# Side-chain replacements in a nanobody against a bacterial Trm112 family protein

Target, a bacterial Trm112 family protein: MPIKDELLKILCCPVSKETVRMMTKKELEQVNSHITDSSCILIEFRSVGGEIIDQKLEEGLITIDEKIIYQVRNNIPHMIPEQGIYVPIDFQFTQLEAT

Starting nanobody, numbered sequentially along the chain: QVQLVESGGGLVQAGGSLRLSCAASGNISDVYVMGWYRQTPGSQRELVATIVAKNNIFAGNTNYVDSVKGRFTISGDNAKNTVYLQMSSLKPEDTAVYYCNLRDVDYSRYEVYQYWGQGTQVTVSS

This is the structural model for those sequences.
Amino acid sequence: MPIKDELLKILCCPVSKETVRMMTKKELEQVNSHITDSSCILIEFRSVGGEIIDQKLEEGLITIDEKIIYQVRNNIPHMIPEQGIYVPIDFQFTQLEAT
Amino acid sequence: QVQLVESGGGLVQAGGSLRLSCAASGNISDVYVMGWYRQTPGSQRELVATIVAKNNIFAGNTNYVDSVKGRFTISGDNAKNTVYLQMSSLKPEDTAVYYCNLRDVDYSRYEVYQYWGQGTQVTVSS
């Protein structure tokens, strides 16, 4: 069961206090392609606790300002502060272009 | 449909100041991010600053690229649905086209829709 909109709007990042949203499918694919591509050494995703992220994400929550990701597994958000995943400062997500 | 209108660019001497404005109009959701990007010829647009809006309030959650921290300030005016970029201590390296950006969050579809202004030129002479 997907996470309801009302819950998402009140959830906060335990690190930055910023509200979160679900990652888009495009965003998830972009992150996972960098995580699983051993030739991609320019972009490193690292947890708040210091671990390098080397397994692809199933789903994610991301702060509205696009700075921190939390994994969602089996529709359960894993919002433990040390397990937050920093988005590198120079990583820019592609979004849907509106006309 | 969202429209963004930038103003405030121009020519300024190094050390000077400019204030960019971006007015947003149209059907915008409860949660969105407005910001400024800049681009020089031959490069990708780079993030300069963002500010989060929730329930039509610019809540003060702001982000800046390191090269502008302490010199640029992003702010918003809720009544005018307008964001500003106050640029101080300008350097020739700040010369670029500055684009207003809005990222509108669709919670129900798990999508983000991006809108761009037409850009405004900022030129900093030495």
């Amino acid at each position: 069961m997907p996470i309801k909109d009302e819950l998402l709007k009140i959830l906060c990042c335990p690190v930055s206090k910023e509200t979160v949203r679900m990652m888009t499918k495009k965003e998830l694919e972009q992150v996972n392609s960098h995580i699983t591509d051993s030739s991609c050494i320019l972009i490193e995703f690292r947890s708040v606790g210091g671990e390098i992220i080397d397994q692809k994400l199933e789903e994610g929550l991301i702060t509205i300002d696009e700075k921190i990701i939390y994994q969602v597994r089996n529709n359960i958000p894993h919002m433990i502060p040390e397990q937050g995943i920093y988005v590198p400062i120079d990583f820019q997500f592609t979004q849907l272009e509106a006309t | 449909q969202v429209q963004l209108v930038e103003s405030g660019g121009g020519l300024v001497q190094a050390g000077g100041s400019l204030r960019l404005s971006c007015a947003a109009s149209g059907n915008i959701s409860d949660v969105y991010v407005m910001g400024w990007y800049r681009q020089t010829p031959g490069s990708q647009r780079e993030l300069v600053a963002t500010i989060v809006a929730k329930n039509n309030i610019f809540a003060g959650n702001t982000n800046y690229v390191d090269s502008v921290k302490g010199r640029f300030t992003i702010s918003g005016d809720n009544a005018k649905n307008t964001v500003y970029l106050q640029m101080s201590s300008l350097k020739p390296e700040d010369t670029a086209v500055y684009y207003c950006n809005l990222r509108d969050v669709d919670y129900s579809r798990y999508e983000v829709y991006q809108y761009w202004g037409q850009g405004t030129q900022v030129t900093v002479s030495s």

All structures and outcomes here came from computational prediction, and none was measured in a lab.

## Round 1: R103K

The binder's R103, in CDR3, formed a salt bridge with target E66. Replacing it with lysine gave a predicted gain. K103 kept the salt bridge and also rested against target Q95, so the slimmer side chain may have fitted better while supplying the same charge. R103K was carried forward.

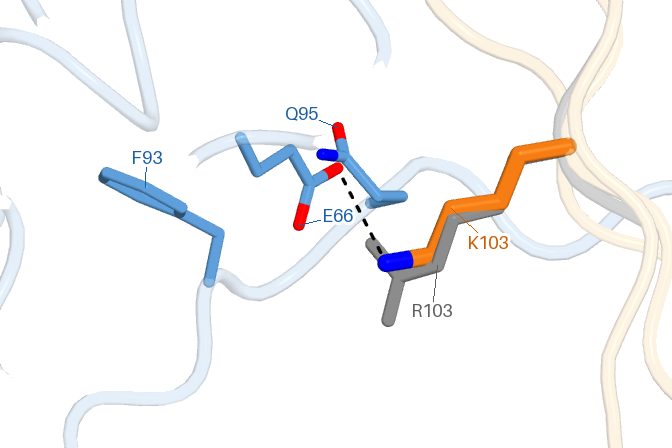
R103K beside target E66, F93 and Q95, with the old side chain gray, the new one orange and target residues blue. The close-ups each come from a single predicted structure, whose polar contacts are dashed; some don't hold up in repeat predictions, and the text doesn't count them.

## Round 2: V112F

V112, in the binder's CDR3, lay against target R21 and Q95 and made a backbone-to-backbone hydrogen bond with target L96. With phenylalanine there, predicted affinity was far lower than for the best design so far. The nanobody could not be placed reliably, perhaps because the ring was too bulky for a spot where the backbones met.

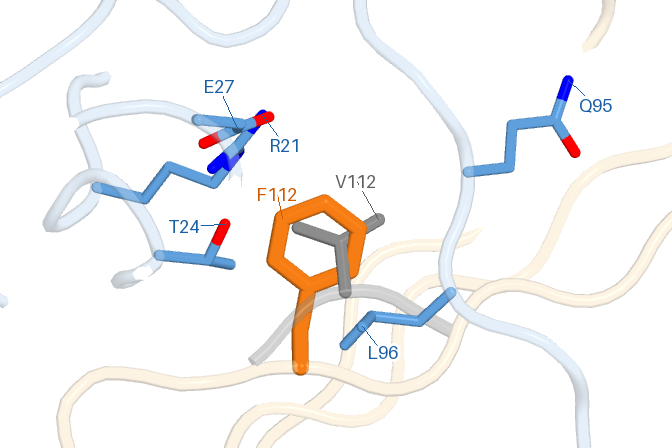
V112F with target R21, T24, E27, Q95 and L96.

## Round 3: V112M

The same valine, between target R21 and Q95, became methionine. A large predicted loss followed. M112 preserved the local contacts, including the backbone bond to target L96, but binder D30 lost its salt bridge to target K9. The longer side chain may have shifted the binder, though the local contacts did not explain so steep a drop.

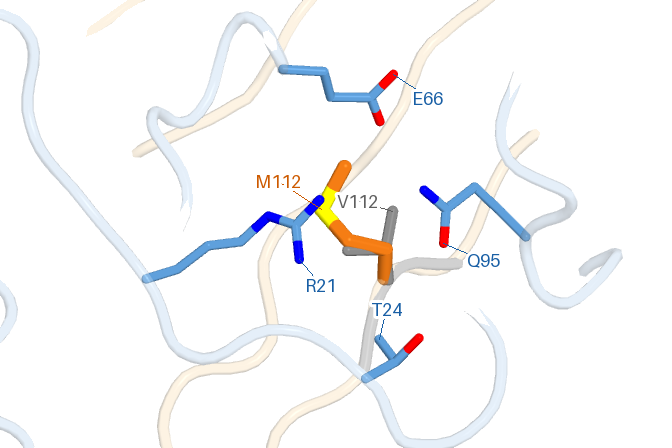
V112M with target R21, T24, E66 and Q95.

## Round 4: K103Q and S108E

Both replacements were in CDR3, where K103 contacted target E66 and Q95 and S108 only grazed target D5. Together they produced a large predicted loss, with no dependable binding arrangement. Glutamine removed the charge that paired with E66, while glutamate put a negative charge near the acidic D5. Either could have been responsible.

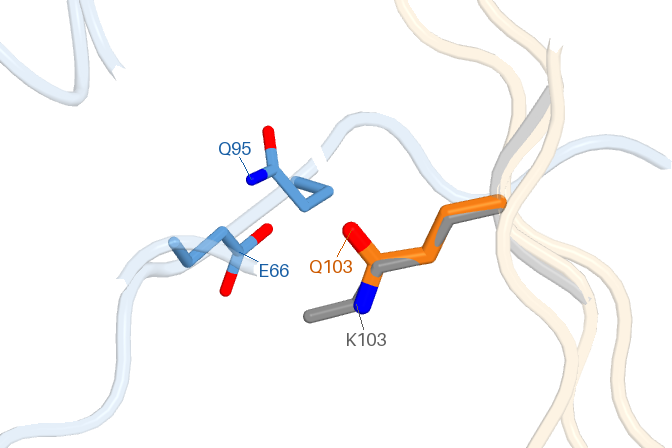
K103Q near target E66 and Q95, with the variant overlaid on the earlier design's pose.

## Round 5: N56K and K103R

The binder's N56, in CDR2, had no consistent target contact, while K103 paired with target E66 and touched Q95. Predicted affinity fell sharply, and the complex became uncertain. Since K103R merely restored the starting residue, this was the starting design plus N56K. That cast suspicion on the new lysine, for reasons the contacts did not reveal.

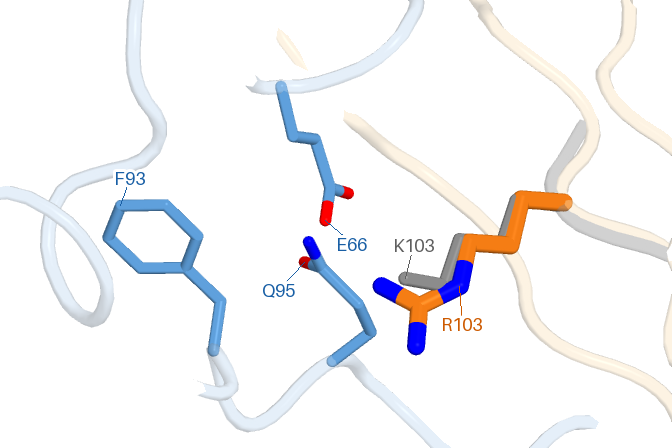
K103R near target E66, F93 and Q95, superimposed on the earlier design's pose.

## Round 6: Y107D

Y107, in the binder's CDR3, nestled against target D5, L8 and K9 in a helix and R21 in a strand, and hydrogen-bonded to the backbone of target V20. Aspartate brought a predicted loss. D107 held no lasting contact, and binder D30, V33 and Y110 lost their links to target K9, I64 and I3, respectively. The tyrosine had probably anchored a wider area, which a short, charged side chain could not do.

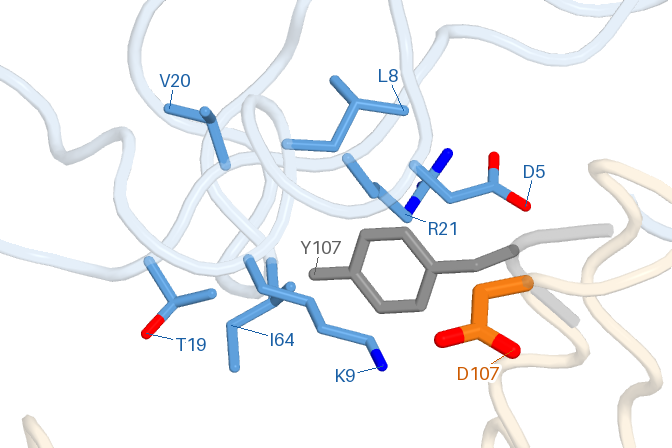
Y107D with target D5, L8, K9, T19, V20, R21 and I64.

## Round 7: K54N and V112F

In CDR2, the binder's K54 made a salt bridge with target E18 and a hydrogen bond with T19, while V112 sat against target R21 and Q95. The double replacement had far lower predicted affinity and no trustworthy placement. V112F had done as much alone, so little could be learned about K54N.

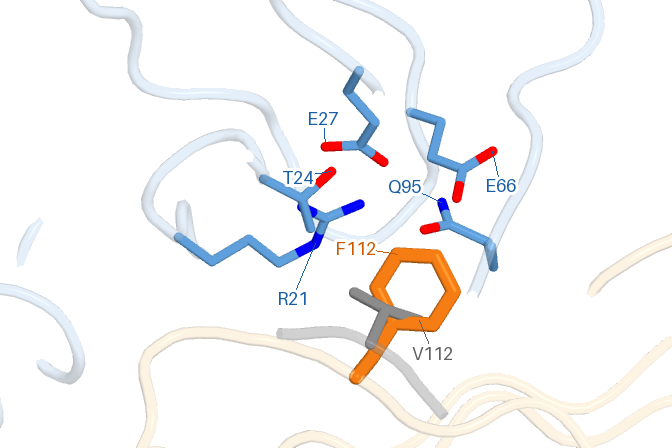
V112F among target R21, T24, E27, E66 and Q95, laid over the earlier design's pose.

## Round 8: V33F and K103N

The binder's V33, in CDR1, touched target I64, and K103 supplied the charge opposite target E66. The outcome was a large predicted loss, with the binding mode unresolved. Phenylalanine may have crowded I64, and asparagine could not form the salt bridge, but their effects could not be separated.

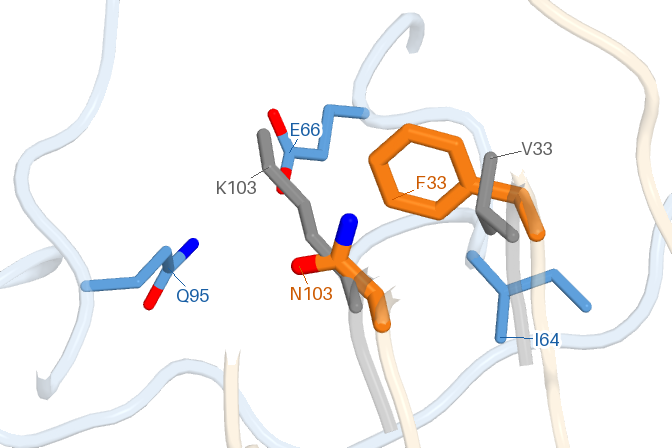
V33F and K103N near target I64, E66 and Q95, overlaid on the earlier design's pose.

## Round 9: Y110G

Y110, in the binder's CDR3, hydrogen-bonded to the backbone of target I3 and leaned on M22. Glycine left predicted affinity essentially unchanged. G110 merely brushed target T24, suggesting that the tyrosine's contacts had added little net benefit. The best design so far still carried only R103K.

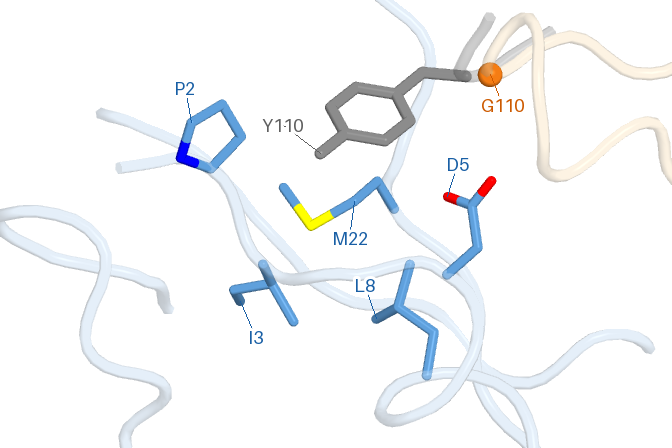
Y110G with target P2, I3, D5, L8 and M22.

## Round 10: V112Y

Tyrosine took the place of binder V112, which touched target R21 and Q95 beside its backbone bond to L96. Predicted affinity was much lower, and no convincing complex emerged. As with phenylalanine, the ring was probably too large, and adding a hydroxyl did not compensate.

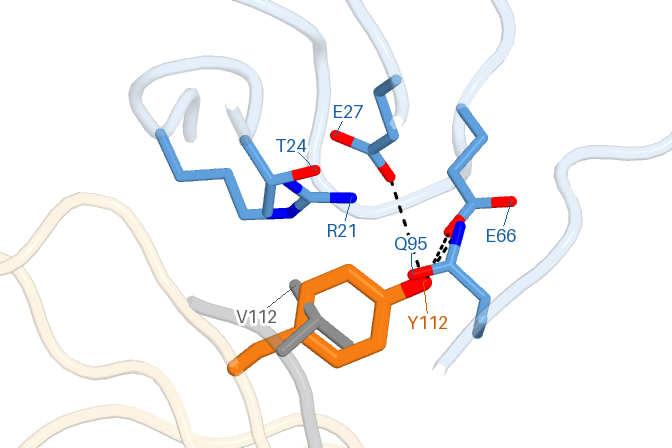
V112Y with target R21, T24, E27, E66 and Q95.

## Round 11: K54L

The binder's K54, which bonded to target E18 and T19, became leucine. This single replacement caused a large predicted loss and left the nanobody's position in doubt. Leucine could make neither the salt bridge nor the hydrogen bond, so this target loop likely needed a charged or polar partner.

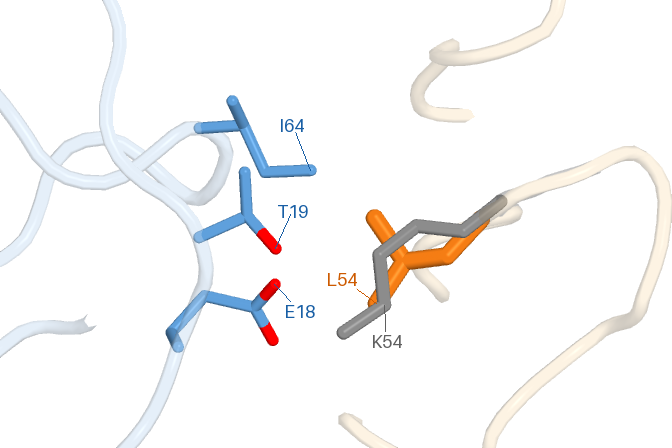
K54L near target E18, T19 and I64, superimposed on the earlier design's pose.

## Round 12: D30W

D30, in the binder's CDR1, formed a salt bridge with target K9. With tryptophan, predicted affinity dropped steeply and the complex could not be modelled with confidence. The lost charge pairing, the bulk of the indole ring, or both could have accounted for it.

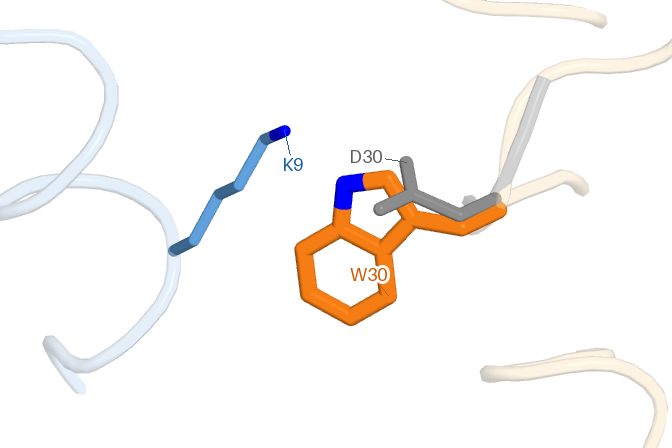
D30W near target K9, laid over the earlier design's pose.

## Round 13: Y110R

Arginine replaced the binder's Y110, which contacted target M22 and the backbone of I3. The result was a predicted gain. R110 retained both interactions and added a salt bridge to target D5. Because glycine had matched tyrosine here, the new charge pairing was the likeliest source of the benefit. Y110R joined R103K in the best design so far.

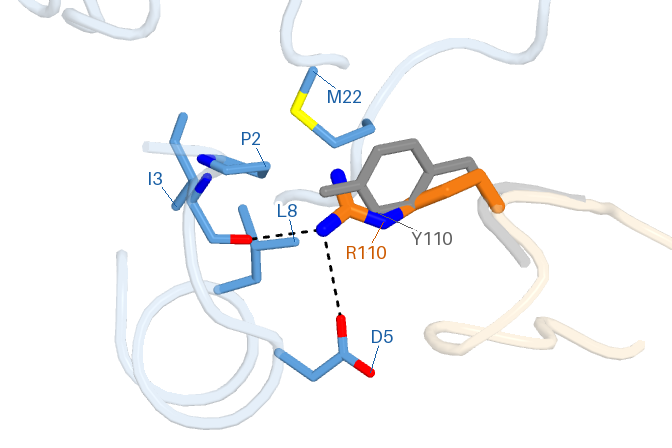
Y110R with target P2, I3, D5, L8 and M22.

## Round 14: K54I and R110H

The binder's K54 now contacted target I64 as well as E18 and T19, while R110 engaged target I3, D5 and M22. Replacing both led to a large predicted loss, with no reliable placement. Each replacement removed a positive charge facing an acidic target residue. The earlier leucine result suggested that K54I might have sufficed, but neither was tested alone.

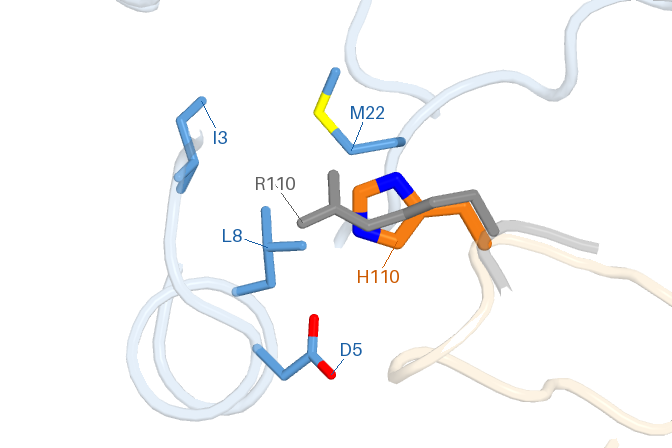
R110H near target I3, D5, L8 and M22, overlaid on the earlier design's pose.

## Round 15: K54S and V112Y

This round changed binder K54, the partner of target E18, T19 and I64, together with V112, next to target R21 and Q95. Predicted affinity was far lower, and the binding arrangement was uncertain. Serine gave up the salt bridge, but V112Y had already been damaging by itself, so the cost of K54S remained unknown.

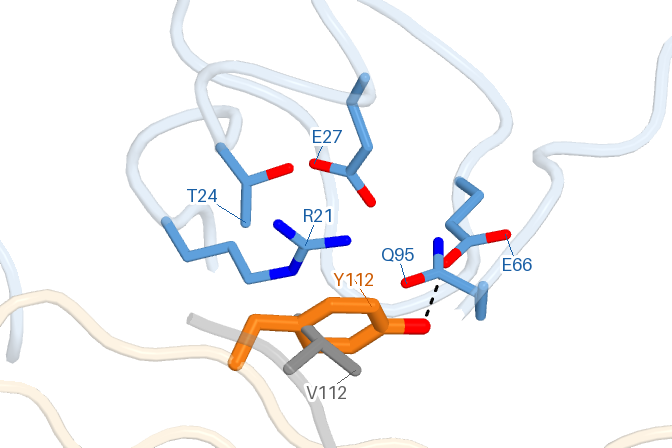
V112Y with target R21, T24, E27, E66 and Q95.

## Round 16: V112S

Binder V112, still against target R21 and Q95 and bonded to the L96 backbone, became the smaller, polar serine. A large predicted loss resulted, without a credible complex. Excess bulk therefore could not explain every result here. Valine probably offered the right amount of nonpolar surface, and its branched shape may have favored an extended backbone for pairing with L96.

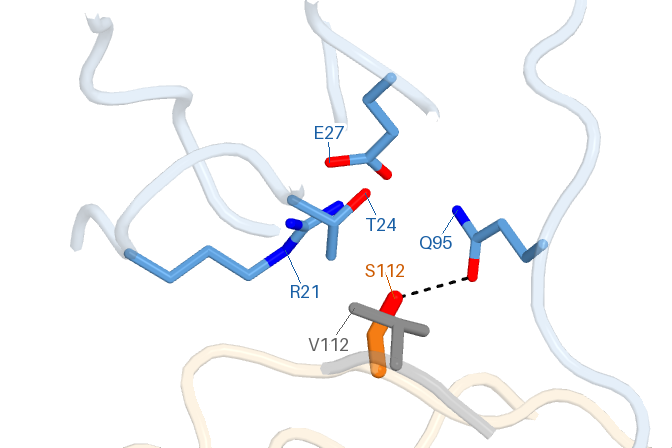
V112S with target R21, T24, E27 and Q95.

## Round 17: V31Y and Y115Q

The binder's V31, in CDR1, touched target I64, and Y115, in CDR3, lay against target A98. Predicted affinity was higher with the pair. Y31 settled against target K9 and T19, and binder V105 picked up contact with I64. Meanwhile, Q115 only skimmed A98, and binder framework residue W116 lost its hydrogen bond to target E97. The added packing may have outweighed these losses, though neither replacement could be credited separately. Both were carried forward.

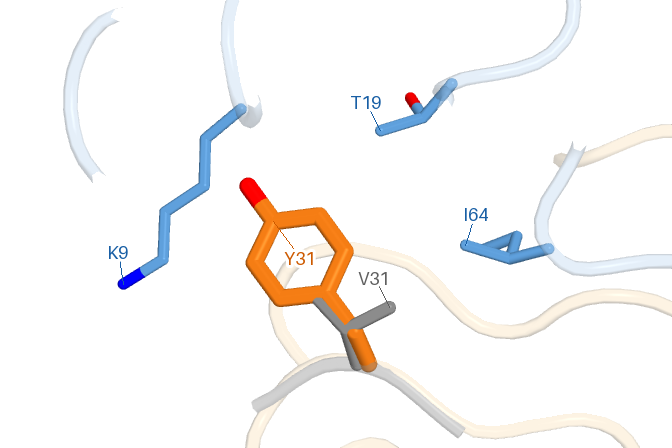
V31Y with target K9, T19 and I64.

## Round 18: Y107R

Arginine replaced binder Y107, which contacted target D5, L8, K9, R21 and the V20 backbone. This gave a predicted loss. R107 touched L8 and K9 and hydrogen-bonded to the L8 backbone, but no longer engaged D5, V20 or R21. Binder Y31 also traded target K9 for I64. Since both charged replacements fared worse, the site seemed to prefer a broad, neutral ring bridging helix and strand.

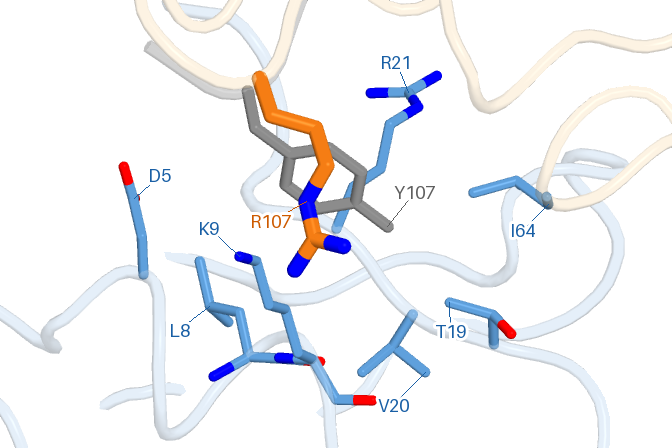
Y107R with target D5, L8, K9, T19, V20, R21 and I64.

## The final design and what the target favored

The best design overall came from round 17 and carried V31Y, R103K, Y110R and Y115Q. Its predicted affinity was far higher than at the start, and its interface was modelled with confidence.

Final nanobody: QVQLVESGGGLVQAGGSLRLSCAASGNISDYYVMGWYRQTPGSQRELVATIVAKNNIFAGNTNYVDSVKGRFTISGDNAKNTVYLQMSSLKPEDTAVYYCNLKDVDYSRREVYQQWGQGTQVTVSS

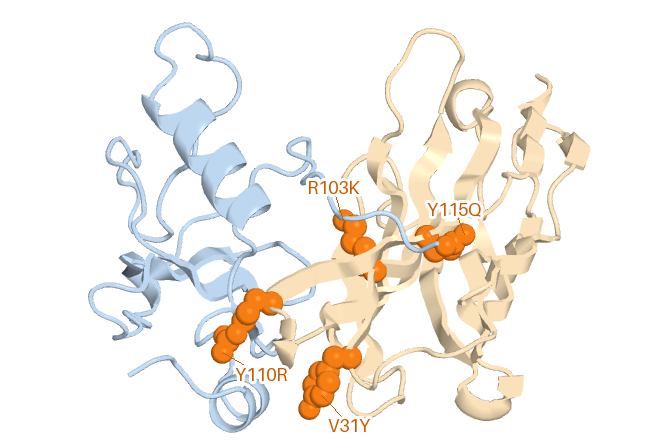
The final complex, with the target pale blue, the binder pale orange and side chains that differ from the start as orange spheres.

The predictions favored an interface carried largely by CDR3. Binder position 107 did best as tyrosine, spanning the target's helix and strand. Position 112 needed a compact, nonpolar valine against target R21 and Q95, where binder V112 and Q114 paired with the target backbone at L96 and A98.

They also favored positive side chains opposite the target's acidic residues: lysine at binder position 54 for E18, lysine at 103 for E66, and arginine at 110 for D5. Tyrosine at binder 31, against target K9 and T19, was favored in combination with glutamine at 115. Binder V52, N61 and N63 supported the interface around target E18, D65 and K67, but were never varied.

The replacements to avoid, according to the predictions, were larger or polar residues at binder position 112, charged residues at 107, leucine at 54, tryptophan at 30 and probably lysine at 56. Removing the charge at 103 also looked risky, although it was only tried alongside other changes.